Side-chain replacements in a nanobody against an IclR family regulator

The target was an IclR family transcriptional regulator from Streptomycetaceae.

Target sequence: MSTASRGREDGLLGSGGPGGGPFGTLRRALRLLEAVDRRPDGATLAELARELTLPQEQVRLLAEELETEGYLVGLDGGWALGGAFTLLGTQHREPMVRARLHHRLEELREELGAAVYFSRYHDGELSVEAVCADEQAPAVHEWADFRATAHASAIGKCLLAQLDHDARLDHLARHPAARLTARTITETDRLLHRLDRQPATVPVLDLQEYSMDTVCAAVPIVAGSTVGCLATSLPVAQAHRLREAAELLAARATPLMLAMAV

Starting nanobody, numbered sequentially along the chain: QVQLQESGGGLVQAGGSLRLSCAASGSIGFIYMRGWYRQAPGKQRELVAAIIGDGRYLYANSVKGRFTISRDNAANTVYLQMNSLKPEDTAVYYCNVITIDDDDDLDLYWGQGTQVTVSS

Folding the sequences together gives this model.
């Protein structure tokens, strides 16, 4: 009598196929989601197959089904957590996302050796949502209100560059471009021209425009329907590090955006 | 591309002086910052003195009053006059130029370094 030793066909209770017991596919899908969640930059097929000890073809099929259900989203070369994961979060979603964001920013701060900022533009105003810094990598001193001086900061210029022309004009009408340093751009036409020219793939720089003591870089992050950015700052004596820091920011922007379940 | 040639290093007694030179050649864009960094054995590279594109000067606190940075724009050369040298000034000194291109990308250029050794 041939038992169903290689796999019983009875739905929830019987499967003798690869992966074991009656909930093997379910467990593998959960492990796949957990593996993707552990990788801030997203996860490649090869990485997932290696971690899960599964054939790449099987991982691909699982990931594609999770993508169809909205729990994963495809990236260049891999996957990250999808929007359906957010729906499971209910009313506690914001604290969990904020904790995850802060953890990712702290990792980035350690990697850069420099202060790191996440900011949004929402309802016509700039908001610095998170700052990670320490004594050896201090944050920029907010001697002038960041909300009122978006024209002068890498954060502010990065956010304004993501707005359409009418929204930029509206912002500048409500927040006239004050001179903070000799390098601050204060003429509206010149500022708008600079924002129009800003390539989406090039980090936005603030070379002593907000403060004579600092240089900063920012890269855009799209967070759902809102406009955001990831930024770093360095003392001006460390300006030689800014290009490499900005490149690292750019490389980490997409994984960070996706870790926020956008 | 920018190429940097440093000169002027050497061995000097404490209290002595040296003058470093750095000549820049090649396709030099907008210069944001140029100057001198140093690296002592086992330490990270640190700023010594720099000229920002608007003409302002930066000096490390440890060299203020003893070192003077200057430039010759016609020769594309920057100088570091080092007076009252101390043994703790012993390091490899690097010329650096930071430029901004039309795409707002920063480019960094370093010289190969010149050894300065200050004996007691």
């Amino acid at each position: 009598m041939s038992t169903a030793s290689r796999g019983r066909e009875d739905g929830l209770l019987g499967s003798g196929g690869p992966g074991g017991g009656p909930f093997g596919t379910l467990r593998r899908a959960l492990r796949l989601l957990e593996a993707v969640d552990r990788r801030p930059d997203g996860a490649t097929l090869a990485e997932l197959a290696r971690e899960l000890t599964l054939p790449q073809e099987q991982v691909r099929l699982l990931a594609e089904e999770l993508e169809t259900e909205g729990y994963l989203v495809g990236l260049d070369g891999g996957w990250a957590l999808g929007g359906a994961f957010t729906l499971l979060g209910t009313q506690h979603r914001e604290p969990m996302v904020r904790a995850r964001l802060h953890h990712r920013l702290e990792e980035l701060r350690e990697e850069l050796g420099a202060a790191v900022y996440f900011s949004r533009y929402h309802d016509g105003e700039l908001s610095v949502e998170a700052v990670c810094a320490d004594e050896q990598a201090p944050a920029v001193h907010e001697w002038a209100d960041f909300r009122a001086t978006a024209h002068a900061s890498a954060i502010g210029k990065c956010l304004l560059a993501q707005l359409d022309h009418d929204a930029r004009l509206d912002h500048l009408a409500r927040h006239p471009a004050a001179r903070l340093t000799a390098r601050t751009i204060t003429e509206t036409d010149r500022l708008l021209h600079r924002l129009d020219r800003q390539p989406a793939t090039v980090p936005v720089l603030d070379l002593q425009e907000y403060s004579m003591d600092t240089v900063c870089a920012a890269v855009p992050i799209v967070a759902g329907s809102t406009v955001g950015c990831l930024a770093t700052s360095l003392p001006v004596a460390q300006a030689h590090r800014l290009r490499e820091a900005a490149e690292l920011l750019a490389a980490r922007a997409t994984p960070l955006m996706l870790a926020m379940a956008v | 591309q920018v190429q940097l040639q440093e000169s002027g290093g050497g061995l000097v007694q404490a209290g002595g002086s040296l003058r470093l030179s750095c000549a820049a050649s090649g396709s030099i864009g907008f210069i944001y910052m140029r100057g001198w960094y140093r690296q002592a054995p086992g330490k990270q590279r640190e700023l010594v003195a720099a000229i920002i594109g608007d003409g302002r000067y930066l000096y490390a606190n440890s060299v203020k009053g003893r070192f003077t940075i200057s430039r010759d724009n016609a020769a594309n050369t920057v100088y570091l006059q080092m007076n009252s040298l101390k043994p703790e000034d012993t390091a490899v000194y690097y010329c650096n130029v930071i430029t901004i291109d039309d795409d707002d990308d920063l480019d960094l250029y370093w010289g190969q370094g010149t050894q300065v050794t200050v004996s007691s």

All structures and binding outcomes described here were computed, not measured.

The first mutant combined p.Asp104Gly and p.Asp107Phe in the binder's CDR3, and predicted binding improved over the starting design. Asp104 and Asp107 had formed salt bridges with the target's Arg194 and Arg243, respectively. Gly104 only grazed the target, while Phe107 packed against Arg243, whose long side chain can accommodate an aromatic ring. The binder's Asp103 and Asp105 also gained contacts with target Pro199 and Val202. Packing may have outweighed the lost charge pairs, but neither replacement could be credited alone. This mutant became the parent, the best design so far and the base for the next replacement.

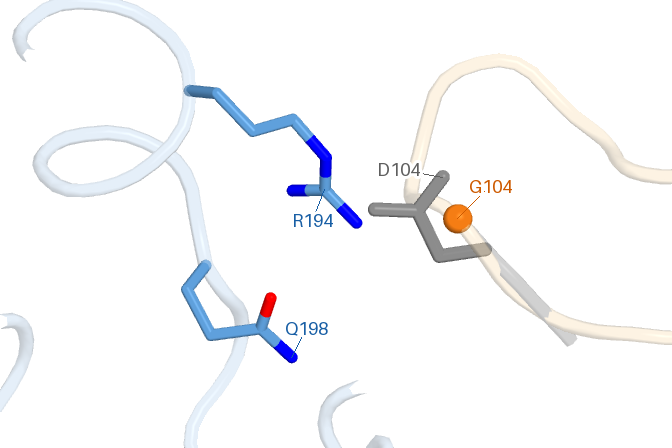
The p.Asp104Gly site with target Arg194 and Gln198, showing the old side chain in gray, the new one in orange and target residues in blue. Only one of the repeated predictions is pictured each time, with dashes for its possible hydrogen bonds; the text goes by what most predictions agree on, which may be fewer bonds.

With p.Leu108Asn, also in CDR3, the binder was predicted to bind more strongly than the parent. Leu108 had rested against His240 in a target helix. Asn108 kept that contact and added a hydrogen bond to the histidine's backbone, while the binder's framework Tyr37 gained one to the backbone of target Ala237. An amide probably suited this spot because it could both pack and hydrogen bond. The replacement was carried forward.

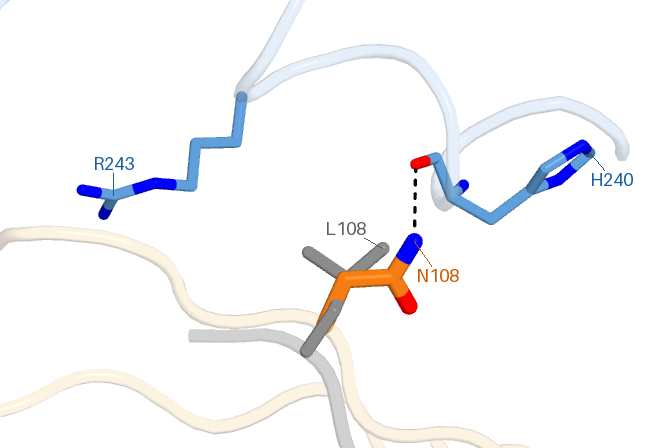
The p.Leu108Asn replacement beside target His240 and Arg243.

For p.Tyr32Trp in CDR1, predicted binding went down. Tyr32 had packed against the target's Arg183 and Leu207 and hydrogen bonded to Gln208. Trp32 touched Leu207, Gln208, Val215, Val236 and Ala239, but lost that bond and the Arg183 contact. The binder also lost Tyr37's bond to Ala237 and Ile98's packing on His240. The larger ring apparently disturbed its surroundings more than its new contacts repaid, and Tyr32 stayed.

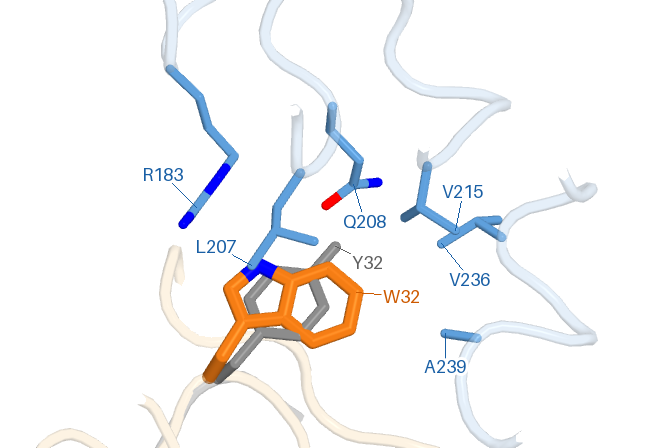
The p.Tyr32Trp replacement among target Arg183, Leu207, Gln208, Val215, Val236 and Ala239.

The computed effect of p.Asp54Tyr in CDR2 together with p.Leu106Met in CDR3 was a large reduction in binding. Asp54 had lain loosely near the target's Arg183, Gln208 and Met212. Leu106 had packed on the strand residues Leu205 and Leu207, with a backbone hydrogen bond to Arg243. In the mutant the binder shifted position, leaving Tyr54 and Met106 just brushing target Ala99 and Glu69, and Phe107 separated from Arg243. Losing a branched hydrophobic anchor was a plausible cause, but the bulky tyrosine could also have been responsible. Both were discarded.

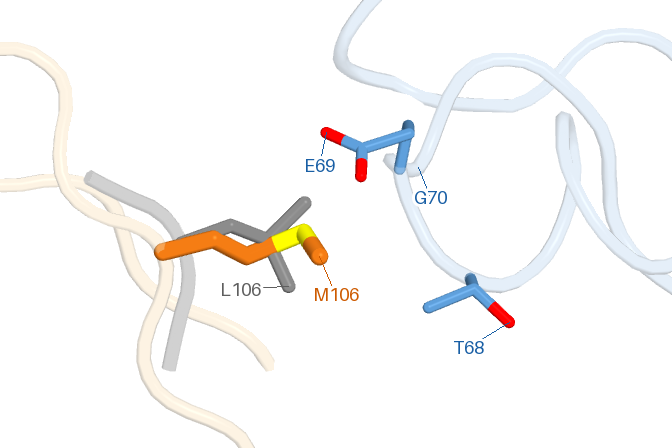
The p.Leu106Met replacement near target Thr68, Glu69 and Gly70, with the old binder laid onto the new pose.

When p.Ile52Ser was introduced into CDR2, predicted binding was essentially unchanged. Ile52 had packed on the target's Gln208, which the smaller serine hardly reached. Meanwhile the binder's Arg56 gained a salt bridge with target Asp213. The loss and gain may have offset each other, and the parent was retained.

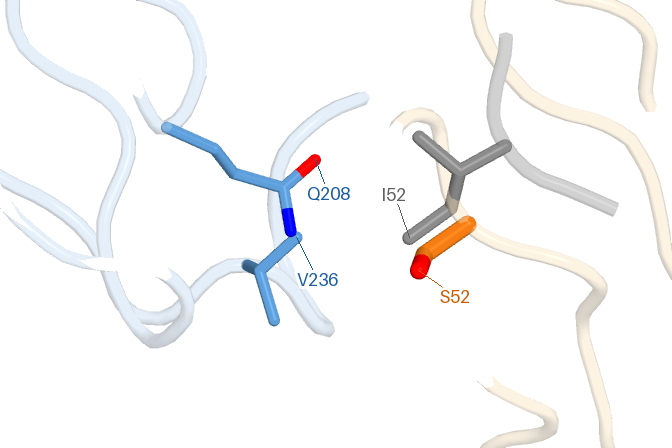
The p.Ile52Ser replacement near target Gln208 and Val236.

The p.Tyr32Glu mutant was probably a far worse binder, according to the prediction. The parent's tyrosine had joined CDR1 to target Arg183, Leu207 and Gln208, whereas the mutant could not be placed reliably on the target. A negative charge might seem a match for Arg183, but glutamate offered no ring to cover Leu207, which may have mattered more. It was not kept.

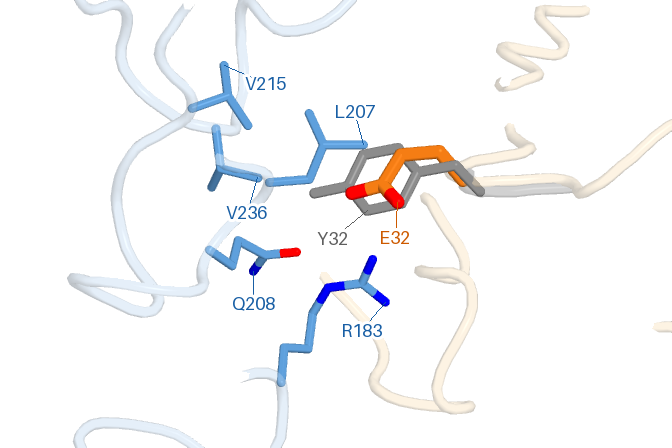
The p.Tyr32Glu mutant laid onto the parent's pose, with target Arg183, Leu207, Gln208, Val215 and Val236.

After p.Arg56Tyr in CDR2, modelled binding to the target improved. Arg56 had packed on Met212 in a target loop and hydrogen bonded to its backbone. Tyr56 kept only the packing, so the contacts alone did not explain the gain. Aromatic rings often sit well against methionine, and that may have helped. This mutant became the parent.

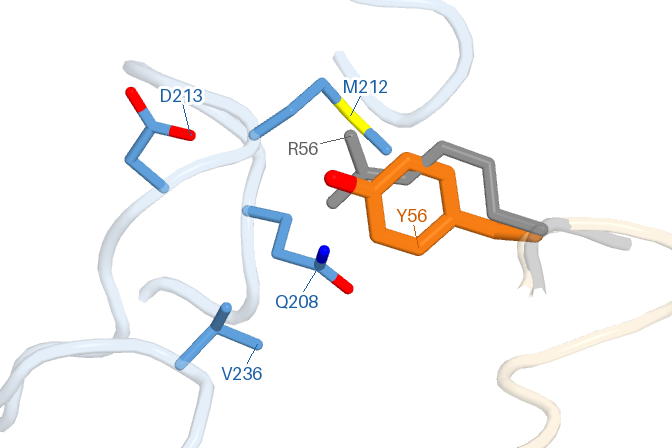
The p.Arg56Tyr replacement with target Gln208, Met212, Asp213 and Val236.

The binder carrying p.Tyr32Ser was predicted to bind much more weakly than the parent. No dependable pose emerged to replace the one in which Tyr32 met target Arg183, Leu207 and Gln208. Serine retained a hydroxyl but lacked the ring and its reach. Taken with tryptophan and glutamate, this suggested that the site needed both a ring of the right size and a well-placed polar tip. Tyr32 was retained.

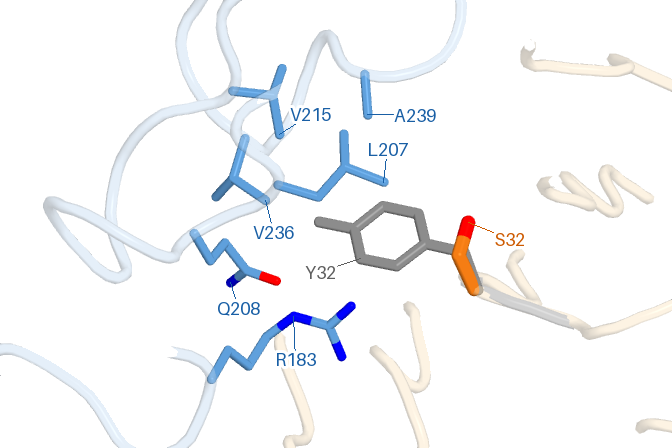
The p.Tyr32Ser mutant laid onto the parent's pose, with target Arg183, Leu207, Gln208, Val215, Val236 and Ala239.

With p.Ile98Leu and p.Phe107Leu together in CDR3, predicted binding stayed about level. Leu98 packed on the target's Ala239 and His240 as isoleucine had, but Leu107 made no lasting contact where phenylalanine had met Arg243. The binder's Leu106 and Asn108 also lost packing on Leu205 and His240, respectively. Why these losses cost so little was unclear. Neither replacement was adopted.

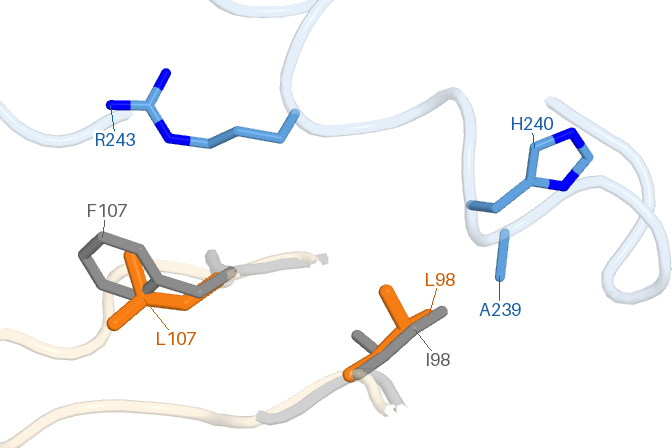
The p.Ile98Leu and p.Phe107Leu replacements with target Ala239, His240 and Arg243.

Judged against the parent, the predicted effect of p.Asp105Ser in CDR3 was neutral. Asp105 had packed on the target's Val202 and formed a salt bridge with Arg243, while serine only skimmed both. The bridge evidently added little, perhaps because water competes well for exposed charges. The parent kept Asp105.

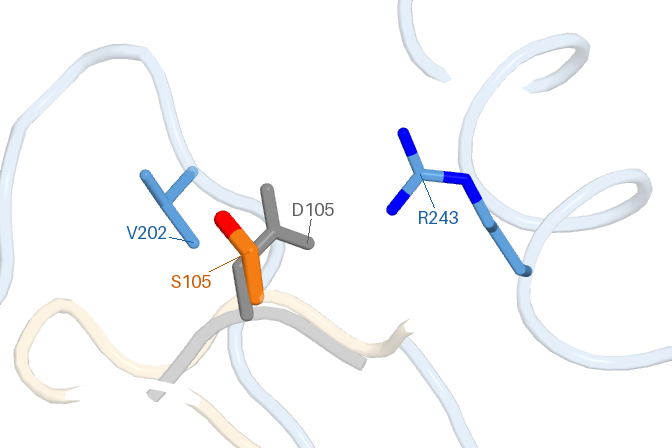
The p.Asp105Ser replacement near target Val202 and Arg243.

When p.Ile52Thr was introduced, predicted binding improved. Like serine before it, threonine gave up most of isoleucine's contact with target Gln208. This time, however, the binder's Tyr32 gained packing on Val215, and its Asp54 formed a salt bridge with Arg183. Threonine is smaller than isoleucine but, unlike serine, keeps the branch near the backbone, which may have let its neighbours settle more favorably. This mutant became the parent.

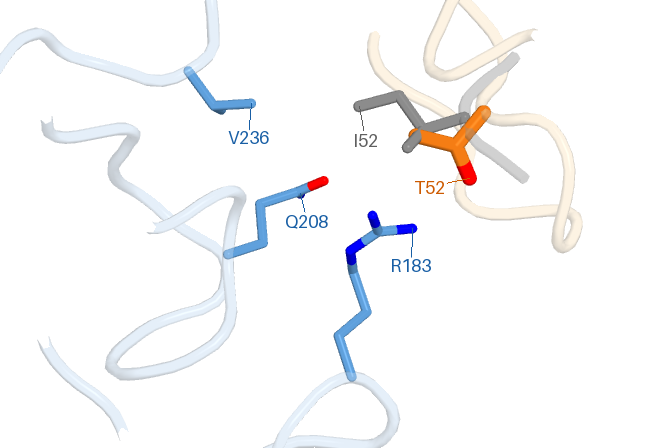
The p.Ile52Thr replacement with target Arg183, Gln208 and Val236.

The mutant combining p.Asp54Thr in CDR2 and p.Asp102Glu in CDR3 was computed to be a worse binder. Thr54 could not maintain the salt bridge with target Arg183 and made only marginal contact. At position 102, a faint contact with target Arg197 became a backbone hydrogen bond. The lost bridge seemed the likelier cause, although the replacements were not separated. Both were dropped.

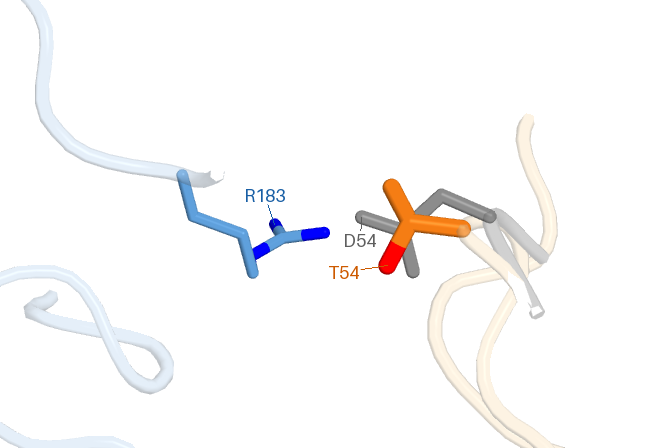
The p.Asp54Thr replacement beside target Arg183.

After p.Thr52Tyr, predicted binding was reduced. Where threonine had scarcely met target Gln208, tyrosine packed on Gln208 and Val236 and hydrogen bonded to the Val236 backbone. Yet three neighbouring binder contacts disappeared: Tyr32 with Val215, Asp54 with Arg183, and Leu58 with Val236. The ring probably made its own contacts at its neighbours' expense, and Thr52 stayed.

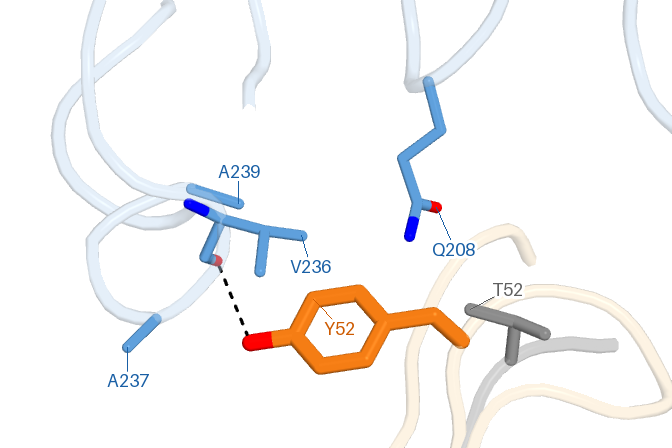
The p.Thr52Tyr replacement with target Gln208, Val236, Ala237 and Ala239.

Combining p.Tyr32Trp with p.Thr52Tyr gave a binder expected to bind more weakly than the parent. Trp32 packed on target Leu207, Gln208, Val215 and Ala239, again without tyrosine's Gln208 hydrogen bond or Arg183 contact. Tyr52 engaged Gln208 and Val236 as before. The binder's Tyr56 gained a hydrogen bond to Asp213, but Asp54 lost its salt bridge and Leu58 its packing on Val236. The two enlargements did not rescue each other and were not kept.

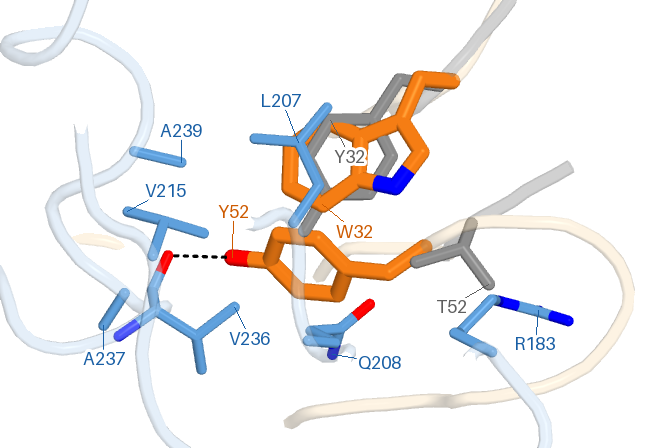
The p.Tyr32Trp and p.Thr52Tyr replacements with target Arg183, Leu207, Gln208, Val215, Val236, Ala237 and Ala239.

With p.Gly53Asp in CDR2, predicted binding stayed roughly where it was. Glycine had made no consistent contact, whereas Asp53 formed a salt bridge with target Arg183. The binder's Met33 gained packing on Ala239, but Tyr32 lost Val215. A second acid probably offered little to an arginine already paired with Asp54, and the parent was retained.

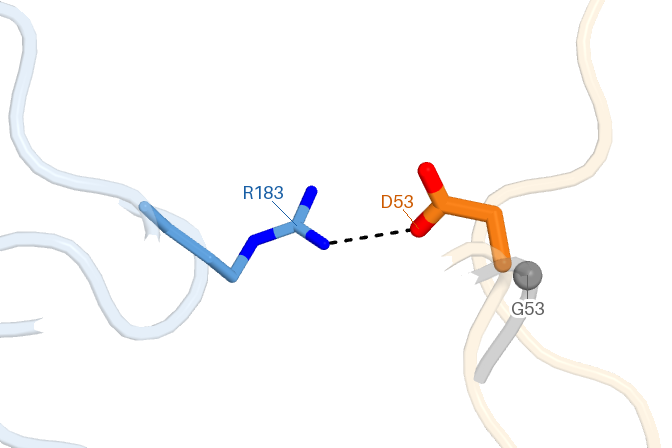
The p.Gly53Asp replacement beside target Arg183.

The best design overall carried p.Ile52Thr, p.Arg56Tyr, p.Asp104Gly, p.Asp107Phe and p.Leu108Asn. It was predicted to bind far better than the start, with a confidently modelled interface.

Final sequence: QVQLQESGGGLVQAGGSLRLSCAASGSIGFIYMRGWYRQAPGKQRELVAAITGDGYYLYANSVKGRFTISRDNAANTVYLQMNSLKPEDTAVYYCNVITIDDDGDLFNYWGQGTQVTVSS

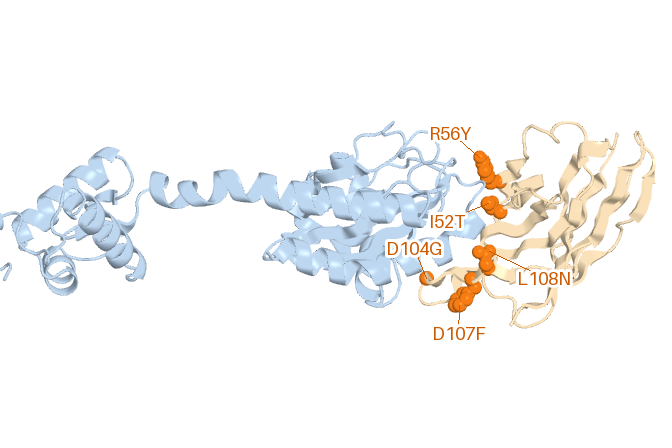
The final complex, with the target in pale blue, the binder in pale orange and side chains that differ from the start as orange spheres.

For this target, the predictions favored tyrosine at binder position 32, covering target Arg183, Leu207 and Val215 and hydrogen bonding to Gln208. In CDR2 they favored a small, branched threonine at 52, an aromatic ring at 56 against Met212 and, less certainly, aspartate at 54 facing Arg183. In CDR3 they favored an amide at 108 for the His240 backbone, and glycine at 104 with phenylalanine at 107, tested as a pair.

The binder's Ile100 and Leu106 supplied hydrophobic packing on the target's Leu207, while Ile98 and framework Tyr37 and Trp110 surrounded His240, and Leu47 and Leu58 met Ala237. None of these was tested alone. The predictions argued against tryptophan, glutamate or serine at 32, a bulky ring at 52, and changing 54 and 106 together to tyrosine and methionine. Extra contacts or salt bridges did not by themselves improve predicted binding, particularly when neighbouring residues lost theirs.